# Fitting an antibody Fv to a DUF4177 protein

The chemical problem at this site is that charged and nonpolar groups lie side by side. Arginines and acidic residues, which pay to be buried without partners, sit among proline, leucine and valine side chains that favor close packing. The target is a DUF4177 domain-containing protein from Calidithermus, and the binder is an antibody Fv.

Target sequence: MNYEYKAIQLPRDIEVNARNRDTAAADLLSRVLDAEARQGWEFYRIDTVNTVEPPGCFGALGGAQATYRPLNVVIFRKPRGEG

Starting Fv: VH: EVQLQQSGPELVKPGASVKMSCKASGYTFTNYDMHWVKQKPGQGLEWIGYIDTLTGDTKYNEKFKGKATLTSDKSSSTAYMELSSLTSEDSAVYYCARRGSNDYWGQGTLVTVSA VL: DIVMTQSPATLSVTPGDRVSLSCRASQSIVLFVHWYRQKSHESPRLLIKYAAMRASGIPSRFSGSGSGSDFTLSINSVEPEDVGVYYCQNYLTDTSTFGSGTKLEIK

A model of the two together, with the target as the first chain:
């Protein structure tokens, strides 16, 4: 099956952070999945992406991991509809 | 109770710089980004950028790169914005705001640039 | 950057009227739109988060709807205290742009 894919990066400040984590994040994710499903997009996976960026100015050179707040990316797919 | 207390109004000359503050209380400062928003008199809201208060990383609206510089101090739970090379176009109220499922806004800092 | 287009620019209403404010994003933001009201000489106040969820303390006369790129804020029965400017904001991307606002007036 050929699929078209799209990725949606969730906002950084959704309540999955540390002390404000609660069930509201799960409810929000469900609404996102439902909204995309109504447009024909099938949920595929969620990935946490650790972006390798230099630390601020003059941070450790040579591959230091700079990201502290991982990016949450929801990946959707849709059959391309060719025979 | 979450509060964002901003520094007082500034009257400054063209070409100068100004640094304003936003002191946070009632929550763990490093758990949330701090955003900054500009509003010229009688006009709409314009997003400037944010700072990750834990790491110091920043992101700017392209229009404000080189104009605004965002910093923060974890030990005092205070975010700062410095505006450089001021012109009359920089005369505005500047808000700090904490984003999340609940938004909190400072009261605004009025900057007036006058010859 | 995602452009947020609001309409109408000004809306004059009588108390008790039902009103709808429109916000369109230049590309899909799924449901990641927030709505604010700003009263004269005040900071903006969050009304609706994530397209449809009322913020804490917001009266039930406010509701939000829409997904994708077209969003609506509804006020079921306008009260005099609702005078102000209403802004939608892209809440999906890091570059959190605002719409130009809809001014609500009582007439």
């Amino acid at each position: 099956m050929n699929y078209e894919y799209k990725a949606i990066q969730l906002p950084r400040d959704i309540e999955v952070n540390a002390r404000n984590r609660d069930t509201a994040a799960a409810d929000l994710l469900s609404r996102v999945l439902d909204a995309e499903a109504r447009q024909g997009w099938e949920f595929y996976r969620i990935d946490t992406v650790n972006t390798v960026e230099p630390p601020g100015c003059f941070g450790a050179l040579g591959g230091a991991q700079a990201t502290y707040r991982p990016l949450n990316v929801v990946i959707f797919r849709k059959p391309r509809g060719e025979g | 109770e979450v509060q964002l207390q901003q520094s007082g109004p500034e009257l400054v000359k063209p070409g100068a710089s100004v640094k304003m503050s936003c002191k946070a209380s009632g929550y763990t400062f490093t758990n949330y980004d701090m955003h900054w928003v500009k509003q010229k008199p009688g006009q709409g809201l314009e997003w400037i950028g944010y700072i990750d208060t834990l790491t110091g990383d920043t992101k700017y609206n392209e229009k404000f790169k080189g104009k605004a510089t965002l910093t923060s101090d974890k030990s005092s739970s205070t975010a700062y914005m410095e505006l450089s090379s001021l012109t009359s176009e920089d005369s505005a109220v500047y808000y700090c705001a904490r984003r999340g499922s609940n938004d909190y806004w400072g009261q605004g800092t009025l900057v007036t640039v006058s010859a | 950057d995602i452009v947020m287009t609001q309409s109408p620019a000004t809306l004059s209403v009588t108390p008790g009227d039902r009103v709808s404010l429109s916000c369109r994003a230049s590309q899909s933001i799924v449901l990641f739109v927030h709505w604010y009201r700003q009263k004269s000489h005040e900071s903006p106040r969050l009304l609706i988060k994530y397209a449809a969820m009322r913020a804490s303390g917001i009266p039930s006369r406010f509701s939000g709807s829409g997904s994708g790129s077209d969003f609506t804020l509804s006020i079921n029965s306008v009260e005099p205290e609702d005078v102000g400017v209403y802004y939608c904001q892209n809440y999906l991307t890091d570059t959190s742009t605002f719409g130009s606002g809809t001014k609500l007036e009582i007439k």

All structures and outcomes here come from computation, not from experiment. Binder residues are marked HC (heavy chain) or LC (light chain) and numbered sequentially along each chain; unmarked residues are the target's. Each mutant is built on and compared with the template, the best design so far.

## Mutant 1

HC Y32F + LC A52S + LC Y91R + LC L92F looks, in the model, like a far better binder than the starting template, and replaces it.

HC Tyr32 only grazed Arg69, whereas phenylalanine packs against Val16 and Asn20. LC Arg91 gives up the tyrosine's packing on Pro11 and Asp13 but turns its hydrogen bond with Asp13 into a salt bridge. LC Phe92 rests on Ile8 and Pro11, which leucine hardly reached, while LC Ser52 stays marginal to Arg31.

The pose also shifts. HC Thr30 and HC Asn31 gain hydrogen bonds to Arg19 and Asn20 respectively, HC Asp33 and HC Asp52 release Arg69, and HC Tyr50 loses its hydrogen bond to Arg12. Better packing and the new charge pair plausibly contribute, but no single change can take the credit.

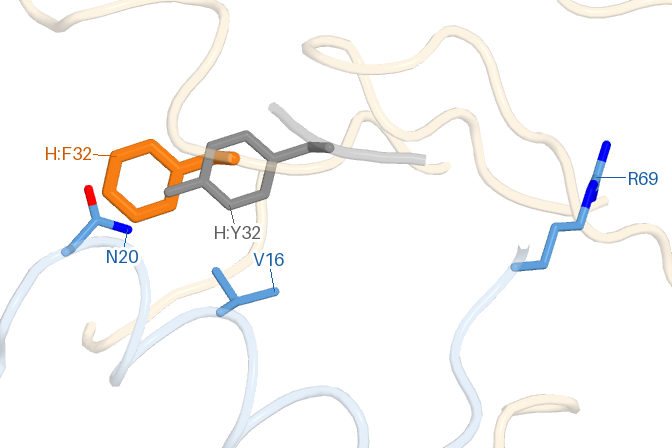
HC Y32F near Val16, Asn20 and Arg69, with the old side chain gray, the new one orange and target residues blue. Throughout, dashed lines are the polar contacts of just the one model drawn; a bond that most other predictions lack is treated as absent in the text.

## Mutant 2

With HC N31Y + HC G100E + LC L31Y + LC F92L, binding is expected to fall far below the template's.

No reliable pose emerges, so only the old contacts can guide us. HC Asn31 hydrogen-bonded to Asn20, LC Leu31 lay against Arg31, and HC Gly100 skimmed Asn17. Restoring leucine at LC 92 may also sacrifice the packing on Ile8 and Pro11.

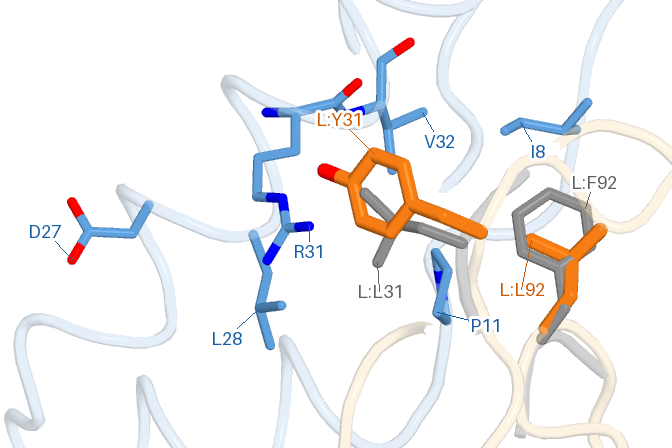
LC L31Y + LC F92L, overlaid on the template's pose, with Ile8, Pro11, Arg31 and Val32.

## Mutant 3

With HC F32W + HC Y50F + HC S101A + LC S52G in place, the binder is predicted to underperform the template.

HC Trp32 still covers Val16 and Asn20, HC Phe50 still meets Arg12, and LC 52 remains peripheral. The clearest loss is the hydrogen bond from HC Ser101 to Asp22, which alanine's side chain cannot make, though this need not be the cause.

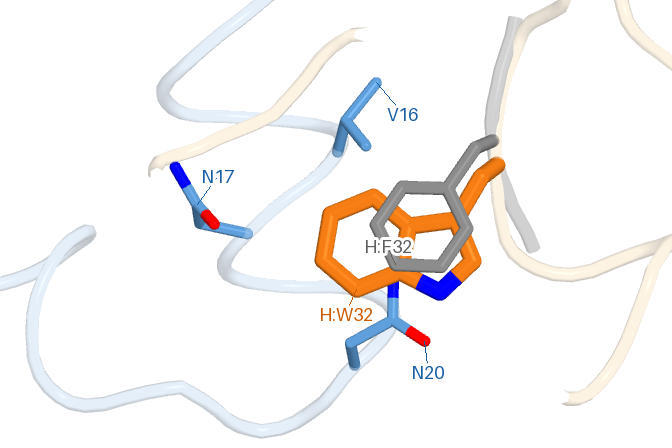
HC F32W beside Val16, Asn17 and Asn20.

## Mutant 4

If HC F32L + HC D52H + LC L31I + LC S52L is tested, it should come out far behind the template.

The model cannot place it with confidence. HC Asp52 bridged Arg12 and Arg19, and histidine lacks the negative charge for that job. Leucine at HC 32 also offers Val16 and Asn20 less surface than the ring did. Both LC changes fall near Arg31.

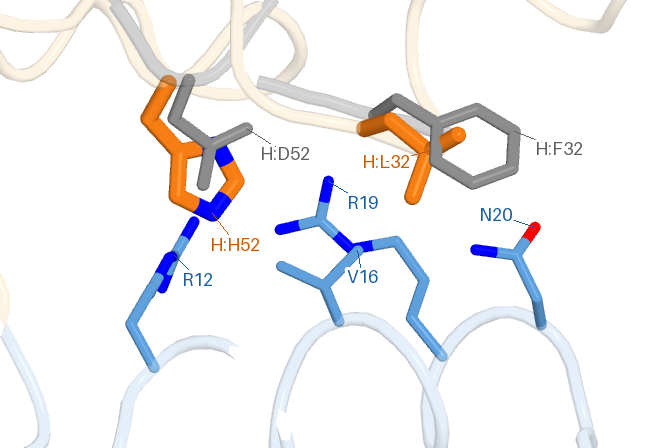
HC D52H + HC F32L, overlaid on the template's pose, with Arg12, Val16, Arg19 and Asn20.

## Mutant 5

Against the target, HC T30W + HC T58Y + LC L31I + LC F32M performs far worse than the template in the prediction.

LC Phe32 spanned Pro11, Ile14, Leu28 and Val32; the flexible methionine keeps only Pro11 and Leu28. Neither new HC aromatic finds a stable partner, and the backbone hydrogen bond from HC 30 to Arg19 goes. As the pose shifts, HC Asn31 and HC Phe32 let go of Asn20. The gains apparently cannot compensate: LC Ile31 adds Val32, HC Arg99 packs on Asp13, and LC Ser52 bonds to Arg31.

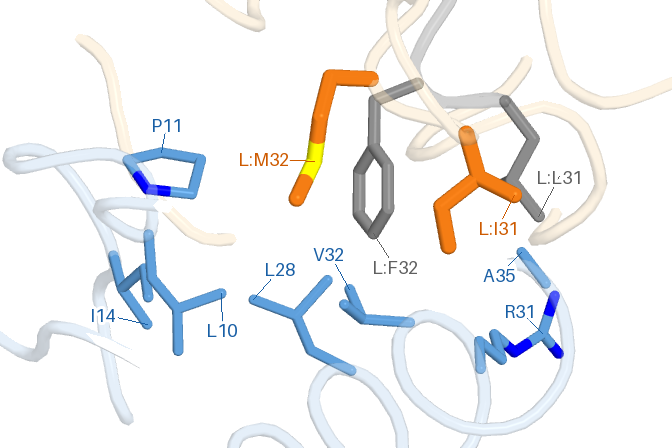
LC F32M + LC L31I among Pro11, Ile14, Leu28, Arg31 and Val32.

## Mutant 6

HC D33P + HC T58V + HC S101L: predicted binding is sharply down from the template.

There is no dependable pose. Proline removes the salt bridge from HC Asp33 to Arg12 and may strain the loop, while leucine lacks the hydroxyl that HC Ser101 offered Asp22. HC Thr58 had only brushed Arg69.

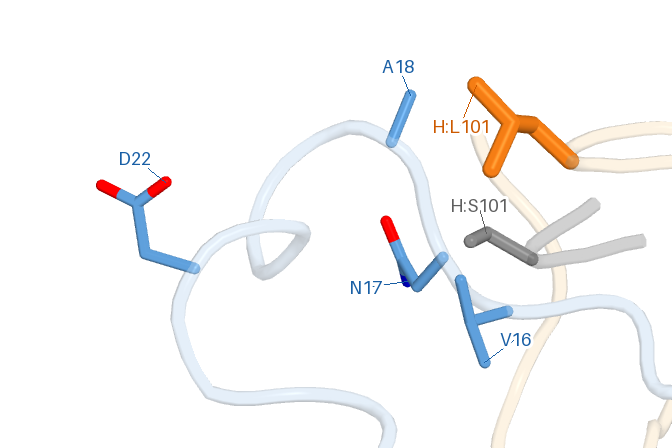
HC S101L near Val16, Asn17, Ala18 and Asp22.

## Mutant 7

HC T30S + LC F32L + LC Y50L looks like a much weaker binder than the template in the model.

The pose is unresolved. Serine is a mild substitute for HC Thr30, which bound Arg19 through a backbone hydrogen bond, so I suspect the two lost rings. LC Phe32 covered the nonpolar patch around Pro11, and LC Tyr50 packed on Leu28 and Asp13 while hydrogen-bonding to the latter.

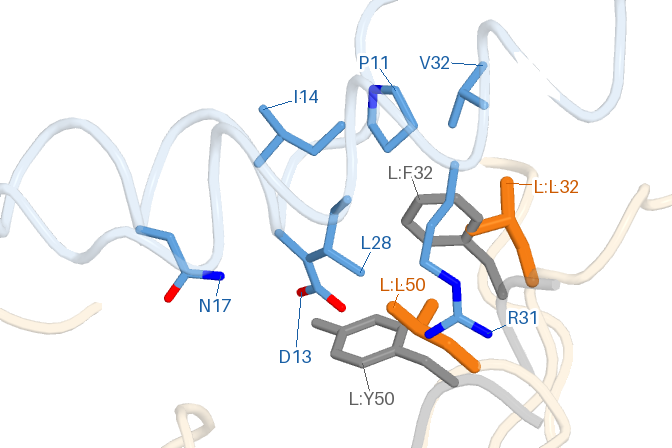
LC F32L + LC Y50L, overlaid on the template's pose, with Pro11, Asp13, Ile14, Leu28 and Val32.

## Mutant 8

Once HC N31H + HC S101K + LC F32V + LC Y50W is introduced, binding is expected to drop steeply relative to the template.

No convincing complex forms. Valine is probably too short to replace LC Phe32, and tryptophan lacks the hydroxyl of LC Tyr50. The HC changes also alter the hydrogen-bonding partners of Asn20 and Asp22, so blame cannot be apportioned.

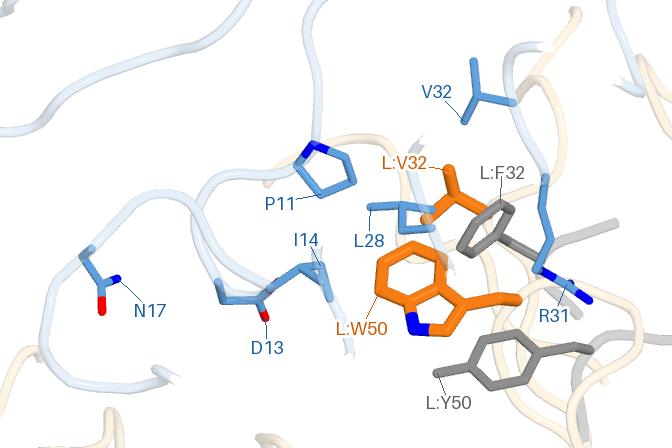
LC Y50W + LC F32V with Pro11, Asp13, Ile14, Leu28 and Val32.

## Mutant 9

Carrying HC T30L + LC F32R + LC Y50D, the binder appears in the model to fall far short of the template.

Its placement is uncertain, but the chemistry looks unfavorable. Arginine brings charge to the nonpolar patch under LC Phe32, and aspartate puts a like charge where LC Tyr50 met Asp13. The effect of HC Leu30 near Arg19 is unknown.

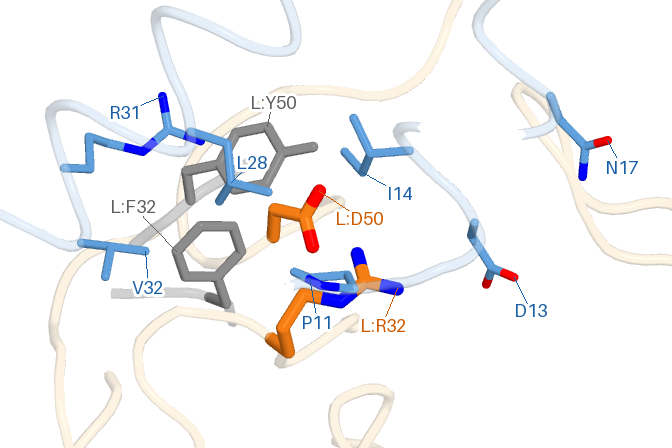
LC F32R + LC Y50D with Pro11, Asp13, Ile14, Leu28 and Val32.

## Mutant 10

If HC S101D + LC L31F + LC M53E is tested, it should come out ahead of the template, and all three changes are carried forward.

LC Leu31 packed only on Arg31, whereas phenylalanine reaches Leu28, Arg31 and Val32, although neighboring LC Phe32 gives up Leu28. Neither new acid holds a steady contact: LC Met53 had merely grazed Arg31, and the hydrogen bond from HC 101 to Asp22 disappears, so that bond seems dispensable. The ring's broader coverage of the helix is the likeliest explanation, but it is not isolated.

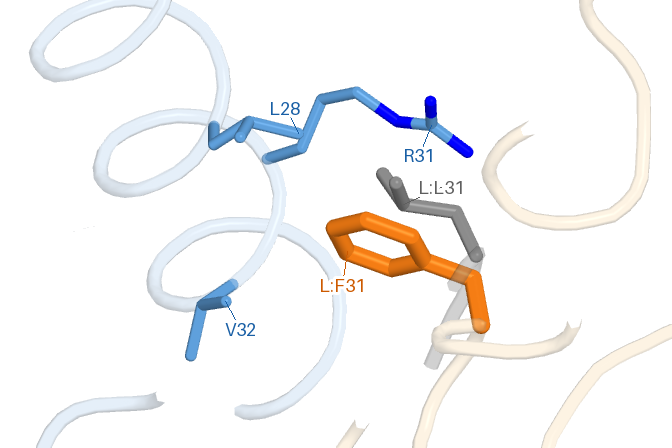
LC L31F against Leu28, Arg31 and Val32.

## Mutant 11

LC F31V + LC F32Y + LC D94E is computed to perform far worse against the target than the new template.

The Fv docks differently. LC Val31 meets Ala35 instead of Leu28, Arg31 and Val32, and LC Tyr32 leaves Pro11 and Val32 for Arg31. LC Asp94 had hydrogen-bonded to Gln9, while glutamate lies against Asp13, Ile14 and Glu15, an uninviting place for another acid. Even conservative changes, combined, can unseat this interface.

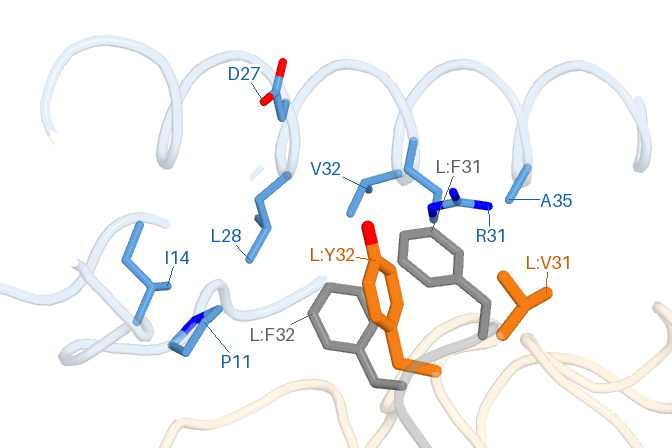
LC F32Y + LC F31V with Pro11, Leu28, Arg31, Val32 and Ala35.

## Mutant 12

HC D52V + LC F32W + LC Y50L + LC F92Y: modelled binding is far below the template's.

Several contacts are gained. LC Trp32 extends to Asp13, Ile14 and Leu28, and LC Tyr92 adds Val32 and a hydrogen bond to Glu36. LC Glu53 pairs with Arg31, and HC Asn31 bonds to Arg19.

However, HC Val52 forfeits the salt bridges to Arg12 and Arg19, and LC Leu50 loses the tyrosine's hold on Asp13, Leu28 and Arg31. HC Leu54 also slips off Arg19, and LC Phe31 off Leu28. Extra contacts seem a poor exchange for well-matched polar partners.

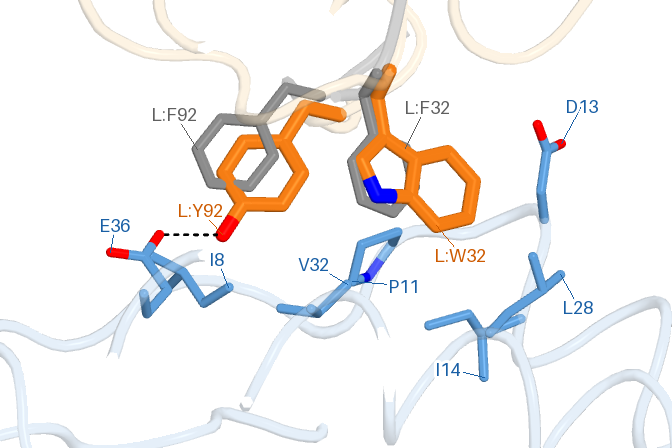
LC F32W + LC F92Y with Ile8, Pro11, Ile14, Leu28, Val32 and Glu36.

## Mutant 13

HC N31T + HC D52F + LC F92E looks, by prediction, like a far poorer binder than the template.

No pose is trustworthy. HC Phe52 removes the charge paired with Arg12 and Arg19, while LC Glu92 introduces one where a ring covered Ile8 and Pro11. HC Thr31 may also miss the asparagine's bonds to Asn20.

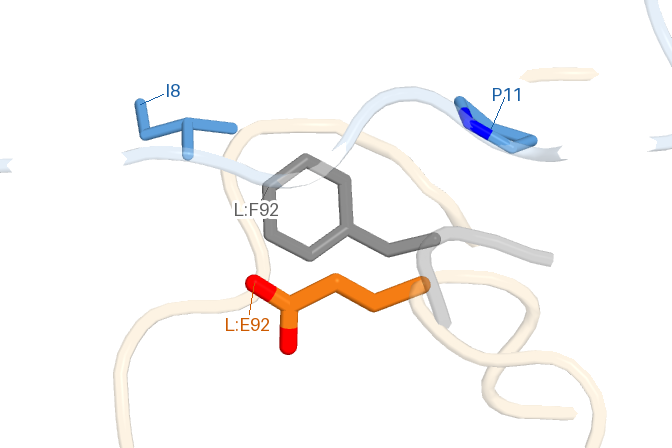
LC F92E beside Ile8 and Pro11.

## Mutant 14

With HC F32M + HC D33S + LC F92M + LC D94H, binding is expected to decrease greatly relative to the template.

The model settles on no clear arrangement. Methionines replace the rings that packed on Val16 and Asn20 and on Ile8 and Pro11, probably fitting less snugly. HC Ser33 cannot form a salt bridge with Arg12, and LC His94 alters the partner of Gln9.

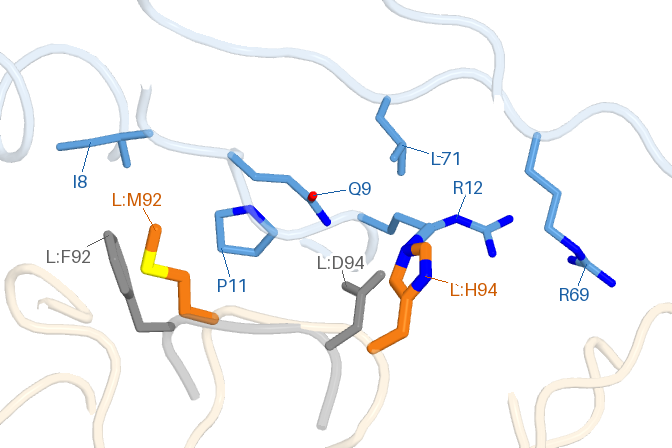
LC F92M + LC D94H with Ile8, Gln9, Pro11 and Arg12.

## Mutant 15

With HC D33E + LC V30A + LC F32A in place, the binder is predicted to trail the template badly.

A credible pose is lacking. LC Val30 only skirted Ala35 and Glu36, but alanine at LC 32 would leave Pro11 and Val32 poorly covered. HC Glu33 keeps its charge, though its extra length may misalign it with Arg12.

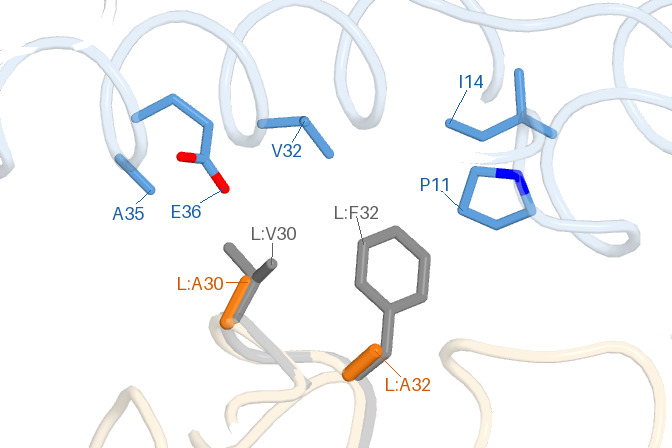
LC F32A + LC V30A, overlaid on the template's pose, with Pro11, Val32, Ala35 and Glu36.

## What this target wants

The best design is mutant 10, which includes the changes from mutant 1. It has a confidently modelled interface and is predicted to bind far better than the starting Fv.

Final Fv: VH: EVQLQQSGPELVKPGASVKMSCKASGYTFTNFDMHWVKQKPGQGLEWIGYIDTLTGDTKYNEKFKGKATLTSDKSSSTAYMELSSLTSEDSAVYYCARRGDNDYWGQGTLVTVSA VL: DIVMTQSPATLSVTPGDRVSLSCRASQSIVFFVHWYRQKSHESPRLLIKYASERASGIPSRFSGSGSGSDFTLSINSVEPEDVGVYYCQNRFTDTSTFGSGTKLEIK

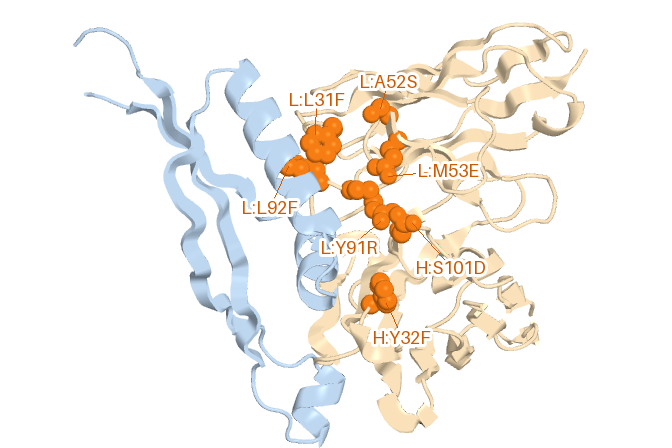
The final complex, with the target pale blue, the binder pale orange and side chains that differ from the start as orange spheres.

The predictions favor phenylalanines over the nonpolar surfaces: LC 31 on Leu28, Val32 and the stalk of Arg31; LC 32 on Pro11 and Val32; LC 92 on Ile8 and Pro11; and HC 32 on Val16 and Asn20.

They also favor complementary polar partners. HC Asp33 and HC Asp52 pair with Arg12, the latter also with Arg19, while HC Tyr50 and HC Leu54 pack on those two arginines respectively. LC Arg91 and LC Tyr50 hold Asp13, HC Asn31 bonds to Asn20, and LC Asp94 to Gln9.

The models argue against shrinking these rings, placing charge on the nonpolar patches, or removing the HC aspartates. Every mutant that replaces LC Phe32, LC Tyr50, HC Asp33 or HC Asp52 is predicted to be far worse. Because changes always come in groups, these preferences remain inferences about the individual positions.